The target is a bacterial putative pterin-4-alpha-carbinolamine dehydratase.

Target sequence: MDLLKKKCVPCEGGMPPLNRADAQDYLDEVPSWTLDKDAKRISKEFKFKDFIGAINFVERVADLAEMEGHHPDIHVYYNKVVLELSTHAIGGLSENDFILAAKIDASK

Starting antibody Fv, with heavy (H:) and light (L:) chains each numbered sequentially: VH: QITLKESGPTLVKPTQTLTLTCTFSGFSLTTSEVRVSWIRQPPGKALEWLALIGAGDLKYNNPSLKSRLTVTKDTSKNQVVLTMTNMDPVDTATYYCARSLLGQYFDYWGQGTLVTVSS VL: DIQMTQSPSSLSTSVGDRVTITCRASQGIYSNLAWYQQKPGKAPKLLIYEASSLQSGVASRFSGSGSGTDFTFTISSLQPEDVATYFCQQTADYPFTFGQGTKLEIK

A model of the two together, with the target as the first chain:
Amino acid sequence: MDLLKKKCVPCEGGMPPLNRADAQDYLDEVPSWTLDKDAKRISKEFKFKDFIGAINFVERVADLAEMEGHHPDIHVYYNKVVLELSTHAIGGLSENDFILAAKIDASK
Amino acid sequence: QITLKESGPTLVKPTQTLTLTCTFSGFSLTTSEVRVSWIRQPPGKALEWLALIGAGDLKYNNPSLKSRLTVTKDTSKNQVVLTMTNMDPVDTATYYCARSLLGQYFDYWGQGTLVTVSS
Amino acid sequence: DIQMTQSPSSLSTSVGDRVTITCRASQGIYSNLAWYQQKPGKAPKLLIYEASSLQSGVASRFSGSGSGTDFTFTISSLQPEDVATYFCQQTADYPFTFGQGTKLEIK
Repeated sequence: MDLLKKKCVPCEGGMPPLNRADAQDYLDEVPSWTLDKDAKRISKEFKFKDFIGAINFVERVADLAEMEGHHPDIHVYYNKVVLELSTHAIGGLSENDFILAAKIDASK
Repeated sequence: QITLKESGPTLVKPTQTLTLTCTFSGFSLTTSEVRVSWIRQPPGKALEWLALIGAGDLKYNNPSLKSRLTVTKDTSKNQVVLTMTNMDPVDTATYYCARSLLGQYFDYWGQGTLVTVSS
Repeated sequence: DIQMTQSPSSLSTSVGDRVTITCRASQGIYSNLAWYQQKPGKAPKLLIYEASSLQSGVASRFSGSGSGTDFTFTISSLQPEDVATYFCQQTADYPFTFGQGTKLEIK
């Protein structure tokens, strides 16, 4: 996978976010993720057998996010984890969001 | 030097299938940021984007043309092929292929080929 | 679909004049807009991308500005070789759509 071979890089403030078409093109590489209506974030729900399974997954995501220097919003609902990705510095989506999404999918 | 060129028939009868080939050089569709689109312009009218193809399985068709469009590629030959079924006189236009990168603006265009749909 | 409305539809003016063409998007597109020049019988040529960035090899008399829904294309001093149709394209979302064009003539 092309995204899996990439490394997240810092986004400078003032850079424009990906347009919806570019975001949609990236989404094809991570088709299980959902693009929001404003094309400003992507999200995915992960479901586990139990709470400990969900927490172990969150820890793997945290390790990956630290390695990449790019972090999701993480929401834990017992045995479900909802991950949301966006790039706050630019007020929308960057390639980093899709790189991290692909690596998260590969780690599960 | 980046170039694109359209080739195919210039006259098609109603109901027939149009097949156009875009042959390009100076870039490859193996790069994830590169796309080739088909765009048409009826005489005296606005441009209409038809379809896009890129690396891997990346493809989009204009929904206004529904299932009439098929776009394919041969990356080893640097070719993209547009197939458009059930041609009608309203489809008479100059057909262009054009390159885009991320950002989706068309930086290089072929010279275009006029396709006339007539009995 | 994002509709692009361009004005004026035609314009006749003199060499050396400043030319202004506007393009309006039916919804916000940030700076995701390109401007093209098309001479009779020729393919379009990209002039401006991302609303205001000048394409390599394009004369500095051409410029673009705007964001959101309202965009302006300017020729600072019209030259004889600028007789063409000019049109915008939104680059924000599929399907990509184009303005109807502005036919520029020299009187």

All structures and binding changes here are computed for each variant, not measured.

## Step 1: H:L102Y and L:A92H

H:Leu102 in CDR-H3 rests against target Asp22 and Tyr26, while L:Ala92 in CDR-L3 hydrogen-bonds, backbone to backbone, with target Arg20 and Ala21. Applied to the starting design, our first parent, this pair is predicted to be detrimental to binding. The variant has no reliable pose. Either ring might crowd the interface, but their effects can't be separated.

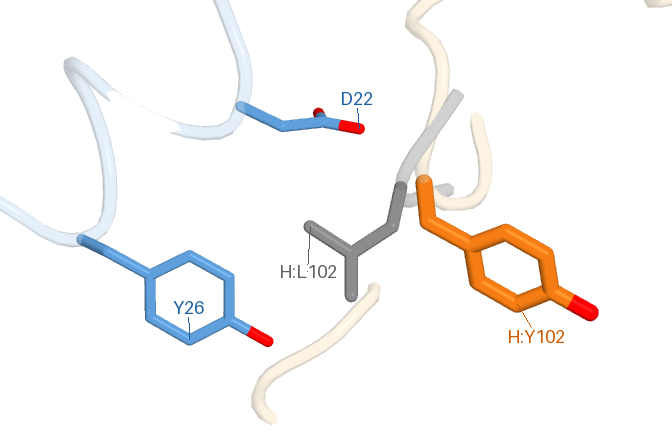
H:L102Y overlaid on the parent's pose, with the old side chain gray, the new one orange, and target Asp22 and Tyr26 blue. Dashes in these pictures mark polar contacts in a single prediction; the text goes by what most predictions agree on, which may be fewer bonds.

## Step 2: L:D93G

L:Asp93 in CDR-L3 lies against target Arg20 and forms a salt bridge with it. With glycine, the prediction is weakened binding relative to the parent. The complex is too uncertain to read, but glycine has no charge to offer the arginine and may also loosen the loop.

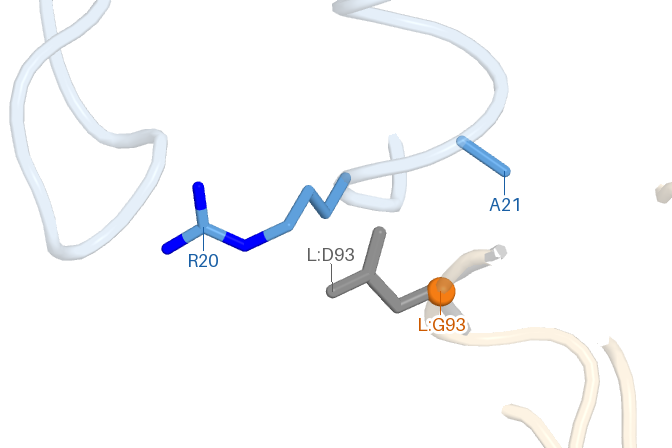
L:D93G overlaid on the parent's pose, beside target Arg20 and Ala21.

## Step 3: H:L102H

This time H:Leu102 changes alone, putting a polar ring where leucine meets target Asp22 and Tyr26. For this binder, the substitution is expected to hinder binding. No dependable pose emerges, though a plausible reading is that this patch of target helix suits an aliphatic side chain better than a polar ring.

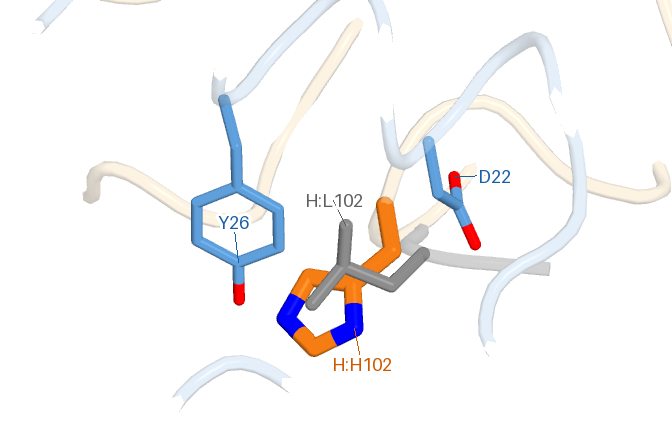
H:L102H overlaid on the parent's pose, beside target Asp22 and Tyr26.

## Step 4: H:Y60R

H:Tyr60 in CDR-H2 leans on target Gln24 and hydrogen-bonds to that residue's backbone and to Asp28. With H:Y60R, the prediction is that the binder may well bind more avidly.

Arginine keeps the backbone bond and forms salt bridges with target Asp25 and Asp28. Those acids sit about a helical turn apart, so a long, positive side chain can reach both, which probably explains the gain. This variant becomes the parent.

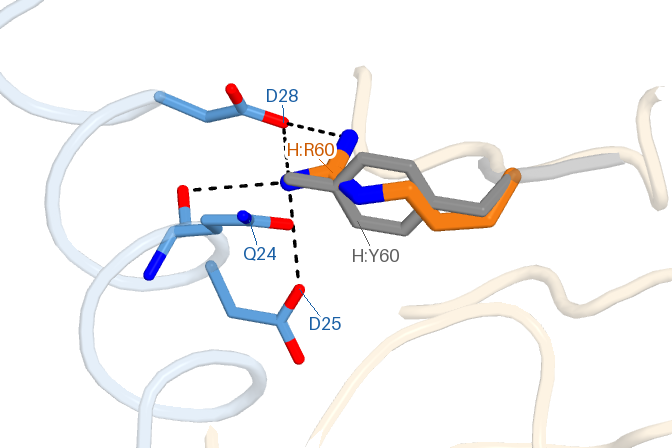
H:Y60R with target Gln24, Asp25 and Asp28.

## Step 5: L:Y30L

L:Tyr30 in CDR-L1 only grazes target Lys40. With leucine there, predicted binding moves in neither direction to speak of. Leucine makes no lasting contact with the target, so the tyrosine was probably contributing little. The parent stays as it is.

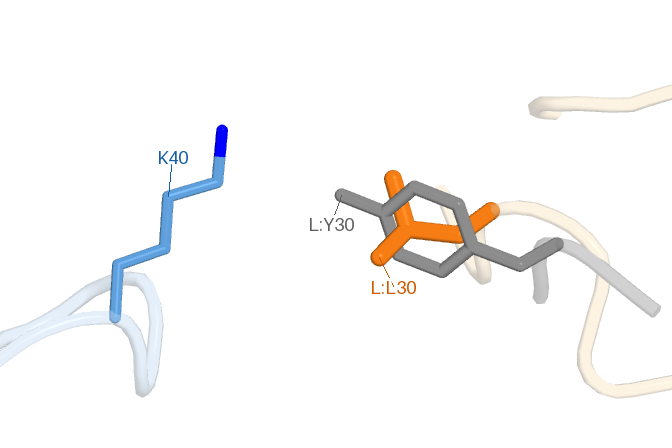
L:Y30L with target Lys40.

## Step 6: H:L58R

H:Leu58 in CDR-H2 sits against target Asp25. Applied to this binder, H:L58R is predicted to be about neutral for binding, and it isn't kept.

Arginine still lies against target Asp25, hydrogen-bonds to its backbone, and forms salt bridges with Asp25, Asp28 and Glu29. L:Asn32 also settles against target Asn19. The contacts don't explain the lack of gain. Perhaps desolvating another arginine cancels the benefit, especially where H:Arg60 already pairs with the aspartates.

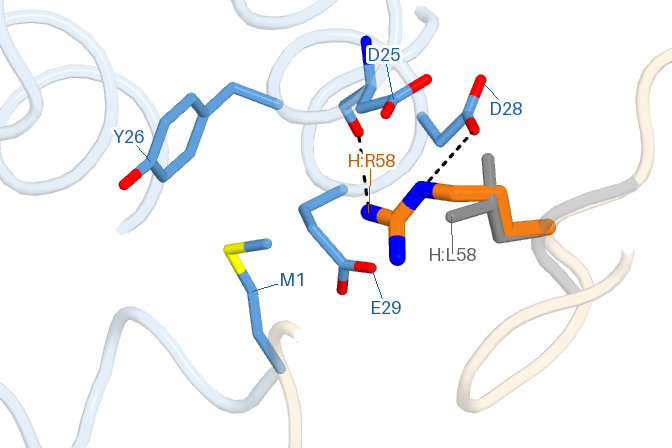
H:L58R with target Met1, Asp25, Tyr26, Asp28 and Glu29.

## Step 7: L:D93F

Phenylalanine replaces L:Asp93, the salt-bridge partner of target Arg20. The computed call is greatly weakened binding relative to the parent. There is no trustworthy pose to inspect. Since a tiny replacement and a bulky one both lose ground, the missing negative charge is the likeliest shared cause.

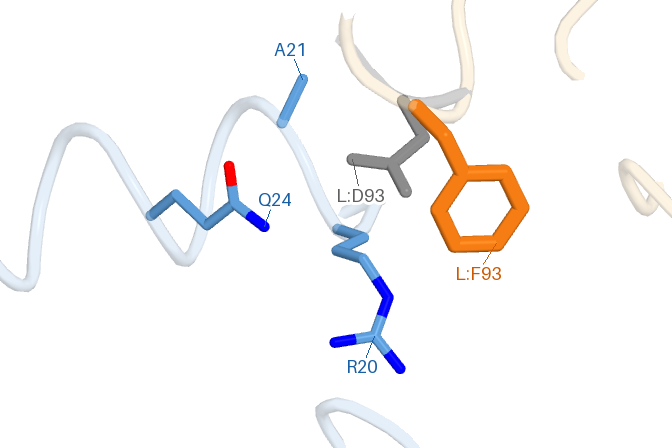
L:D93F overlaid on the parent's pose, beside target Arg20, Ala21 and Gln24.

## Step 8: L:N32T

L:Asn32 in CDR-L1 makes only glancing contact with target Asn19 in the parent. For this binder, L:N32T is predicted to hinder binding severely. The variant can't be placed with confidence, and so faint a contact doesn't account for the loss. Asparagine may help shape the neighbouring binder loops.

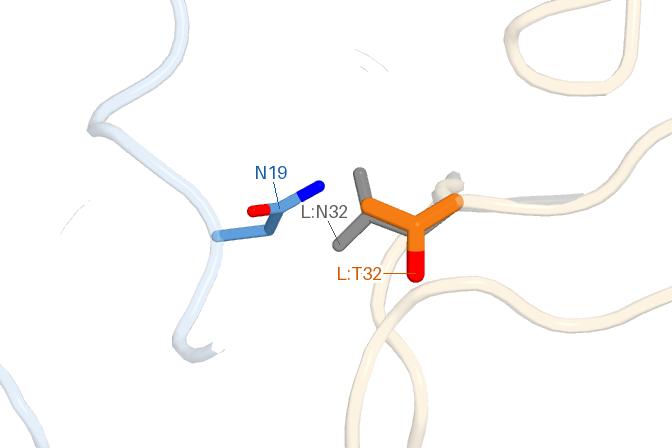
L:N32T overlaid on the parent's pose, beside target Asn19.

## Step 9: L:Y94S

L:Tyr94 in CDR-L3 lies across target Ala21 and Asp25 and hydrogen-bonds to the latter. With L:Y94S, the binder is expected to bind far less avidly. Its pose is uncertain, but serine is presumably too short to replace the ring's packing or deliver a hydroxyl to the same spot.

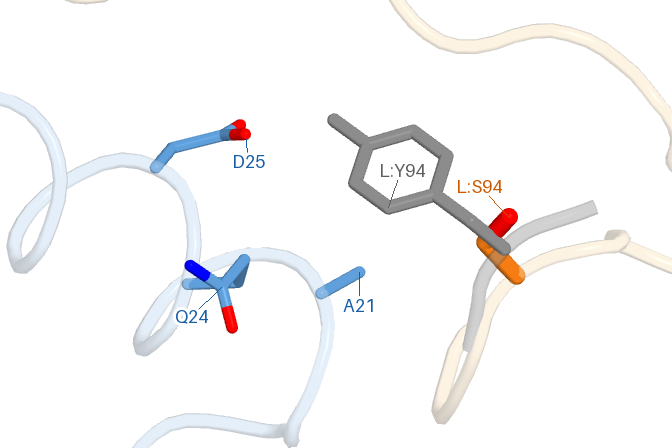
L:Y94S with target Ala21, Gln24 and Asp25.

## Step 10: L:N32L

Here L:Asn32, which just brushes target Asn19, becomes a nonpolar residue of similar size. The predicted direction for binding is sharply downward, with no reliable pose. Alongside the threonine result, this suggests that the amide itself matters, although the target contacts don't show why.

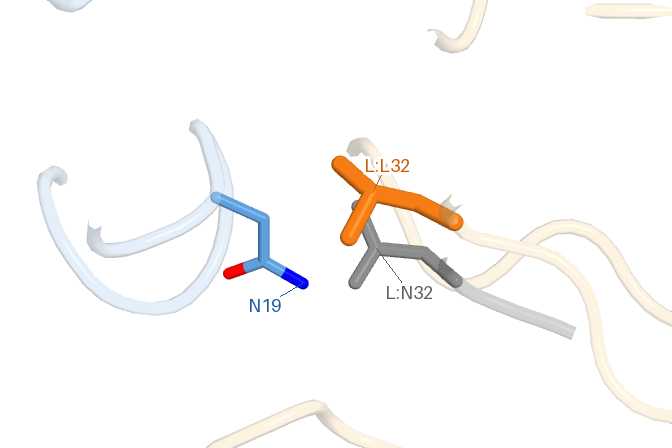
L:N32L with target Asn19.

## Step 11: L:A92W

L:Ala92 holds target Arg20 and Ala21 through backbone hydrogen bonds alone. Applied to this binder, L:A92W is predicted to be highly beneficial for binding.

Tryptophan preserves those bonds and packs against target Asn19, Arg20, Asp38 and Ala39. Elsewhere, H:Gln104 gains packing with target Asp22, and L:Tyr30 with target Lys40. The broad indole likely helps by covering surface between the start of the target helix and a nearby loop, beyond alanine's reach. The parent now carries H:Y60R and L:A92W.

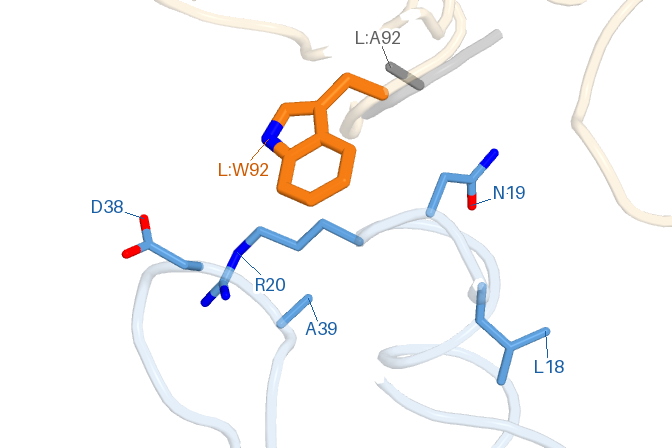
L:A92W with target Leu18, Asn19, Arg20, Asp38 and Ala39.

## Step 12: L:Y94L

Leucine replaces L:Tyr94, which covers target Ala21 and Asp25 and donates a hydrogen bond to Asp25. Modelled binding comes out much weaker than the parent's.

Leucine scarcely reaches target Ala21 and loses Asp25 altogether. H:Arg60 also loses its bond to the target Gln24 backbone, H:Gly103 its bond to target Asn19, and H:Gln104 its packing with target Ala21. Neither serine's hydroxyl nor leucine's hydrophobicity suffices, so tyrosine's reach and shape probably help seat the wider interface.

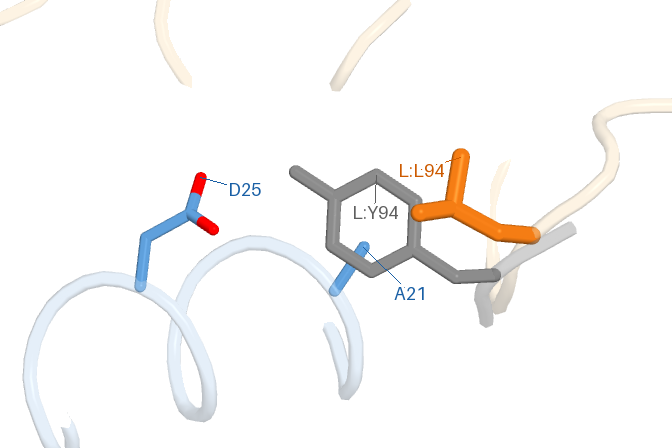
L:Y94L with target Ala21 and Asp25.

## Step 13: H:L58Y

H:Leu58, still resting on target Asp25, becomes aromatic. For this binder, the substitution is predicted to hinder binding badly. Tyrosine contacts target Met1 and Asp28 instead. Leucine and the tolerated arginine both stay against Asp25, so the rigid ring may simply fit that space poorly.

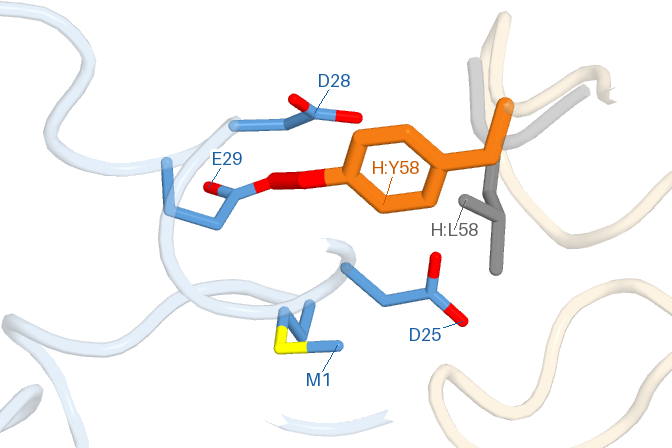
H:L58Y with target Met1, Asp25, Asp28 and Glu29.

## Step 14: H:G103E

H:Gly103 in CDR-H3 hydrogen-bonds through its backbone to target Asn19 and Asp22. With H:G103E, the binder may well bind less avidly, going by the prediction.

Glutamate retains only the bond to Asp22. Next door, H:Gln104 loses its packing with target Ala21 and Asp22 and its hydrogen bond to Asp25. The added side chain probably disturbs a closely fitted loop, and its negative charge is a poor match for this acidic helix.

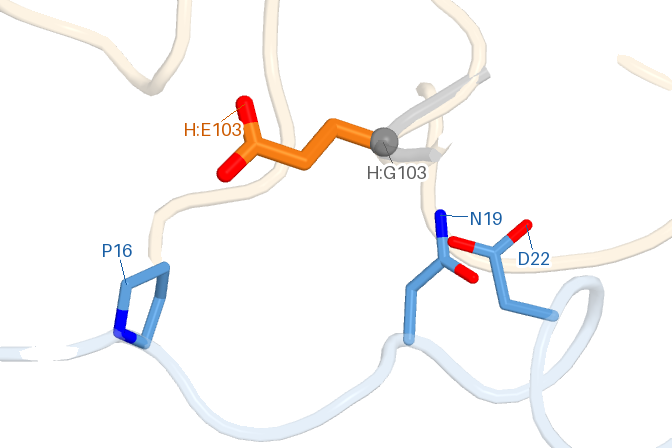
H:G103E with target Pro16, Asn19 and Asp22.

## Step 15: H:R35Y and L:W92L

H:Arg35 in CDR-H1 forms a salt bridge with target Asp25, and L:Trp92 spans target Asn19, Arg20, Asp38 and Ala39. Together, the substitutions send predicted binding steeply downward. No convincing pose results. Losing the charge and shrinking the indole could each hurt, but this step can't apportion the damage.

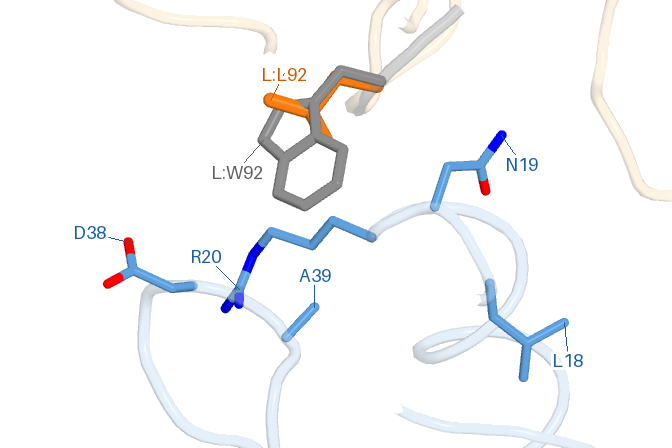
L:W92L overlaid on the parent's pose, beside target Asn19, Arg20, Asp38 and Ala39.

## Step 16: H:Q104N

H:Gln104 in CDR-H3 nestles against target Ala21 and Asp22 and hydrogen-bonds to Asp22 and Asp25. Applied here, H:Q104N is predicted to be roughly neutral for binding.

The shorter amide bonds to target Asn19 and Asp22, while H:Arg60 loses its bond to the target Gln24 backbone. One polar arrangement seems about as useful as the other. The parent keeps glutamine.

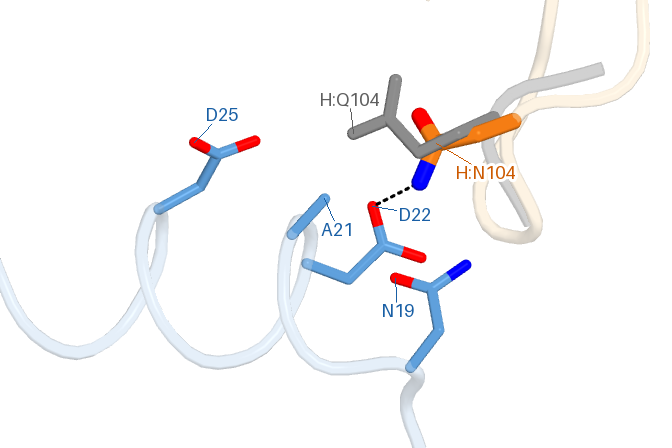
H:Q104N with target Asn19, Ala21, Asp22 and Asp25.

## Step 17: H:S32F and L:Y30R

H:Ser32 in CDR-H1 touches target Met1 and hydrogen-bonds to Lys6, while L:Tyr30 leans on target Lys40. The computed call for the pair is improved binding relative to the parent.

H:Phe32 gives up the hydrogen bond but packs against target Met1, Asp25 and Tyr26. L:Arg30 hydrogen-bonds to the backbones of target Leu18, Asp38 and Ala39, despite the like charge of Lys40 nearby. H:Arg35 also gains a salt bridge with target Asp22. The benefit could come from the ring's packing, the arginine's hold on the loops, or both. Both substitutions join the parent.

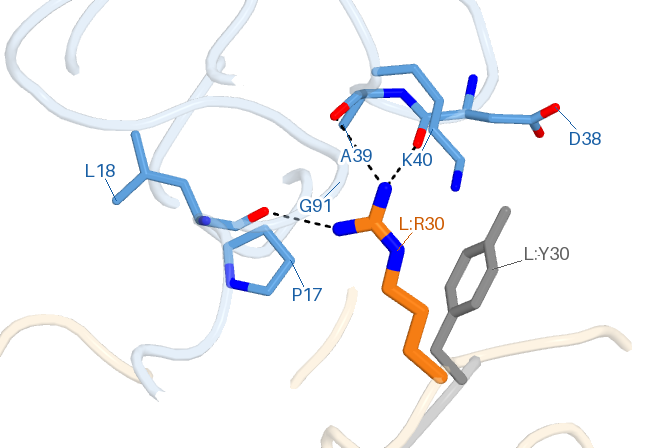
L:Y30R with target Leu18, Asp38, Ala39 and Lys40.

## Step 18: L:N32L and L:W92T

L:Asn32 is in marginal contact with target Asn19, while L:Trp92 covers that residue along with Arg20, Asp38 and Ala39. With both replaced, the predicted trend in binding is strongly downward.

L:Leu32 sits against target Asn19, but L:Thr92 retains only the backbone bonds to target Arg20 and Ala21. H:Gly103 loses its bond to target Asn19, and L:Arg30 its bonds to target Asp38 and Ala39. Losing the indole probably costs something, but L:N32L is already damaging alone in step 10, so threonine's share is unclear.

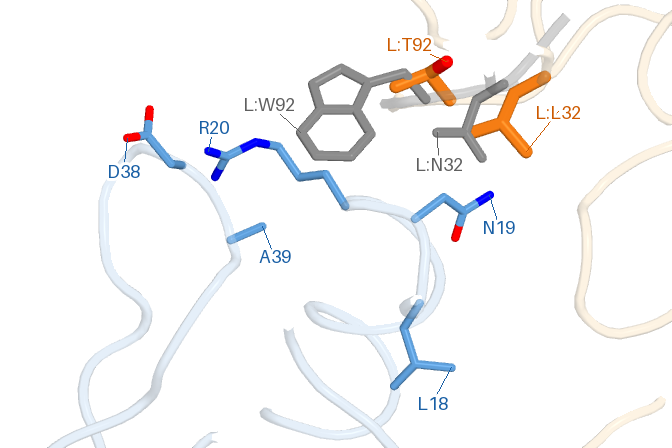
L:W92T and L:N32L with target Leu18, Asn19, Arg20, Asp38 and Ala39.

## What this target wants

The best design overall is the step 17 variant, carrying H:S32F, H:Y60R, L:Y30R and L:A92W. It is predicted to bind far better than the start, and its interface is modelled with confidence.

Final sequence: VH: QITLKESGPTLVKPTQTLTLTCTFSGFSLTTFEVRVSWIRQPPGKALEWLALIGAGDLKRNNPSLKSRLTVTKDTSKNQVVLTMTNMDPVDTATYYCARSLLGQYFDYWGQGTLVTVSS VL: DIQMTQSPSSLSTSVGDRVTITCRASQGIRSNLAWYQQKPGKAPKLLIYEASSLQSGVASRFSGSGSGTDFTFTISSLQPEDVATYFCQQTWDYPFTFGQGTKLEIK

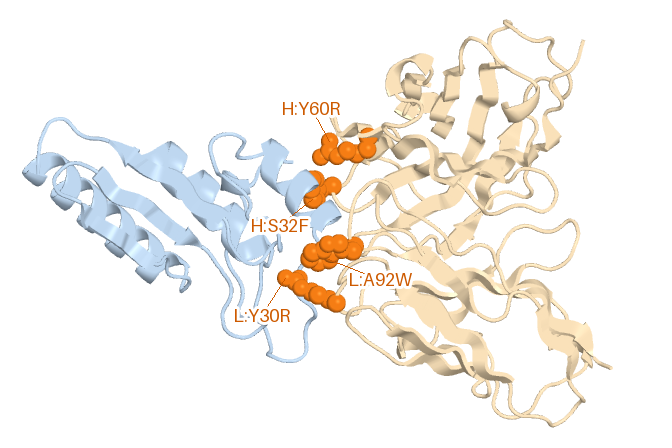
The final complex, with the target pale blue, the binder pale orange, and side chains that differ from the start as orange spheres.

Along the target's acidic helix, the predictions favor arginines at H:35 and H:60, which between them pair with Asp22, Asp25 and Asp28. Another at H:58 adds no clear benefit. Packing around those charges comes from H:Leu58, H:Leu102, L:Phe96 and L:Tyr94, whose hydroxyl also engages target Asp25. Glycine suits H:103, and either amide serves at H:104. Target Arg20 calls for a negative partner, supplied by L:Asp93.

Toward the target's loops, the predictions favor a large aromatic at L:92, where tryptophan adds packing while keeping the backbone hydrogen bonds. L:Arg30 on that side and H:Phe32 against the helix are supported only as a pair.

The predictions argue against removing the acid at L:93, shrinking L:Tyr94, or introducing tyrosine at H:58, histidine at H:102 or glutamate at H:103. They also favor keeping L:Asn32, however little it appears to touch the target.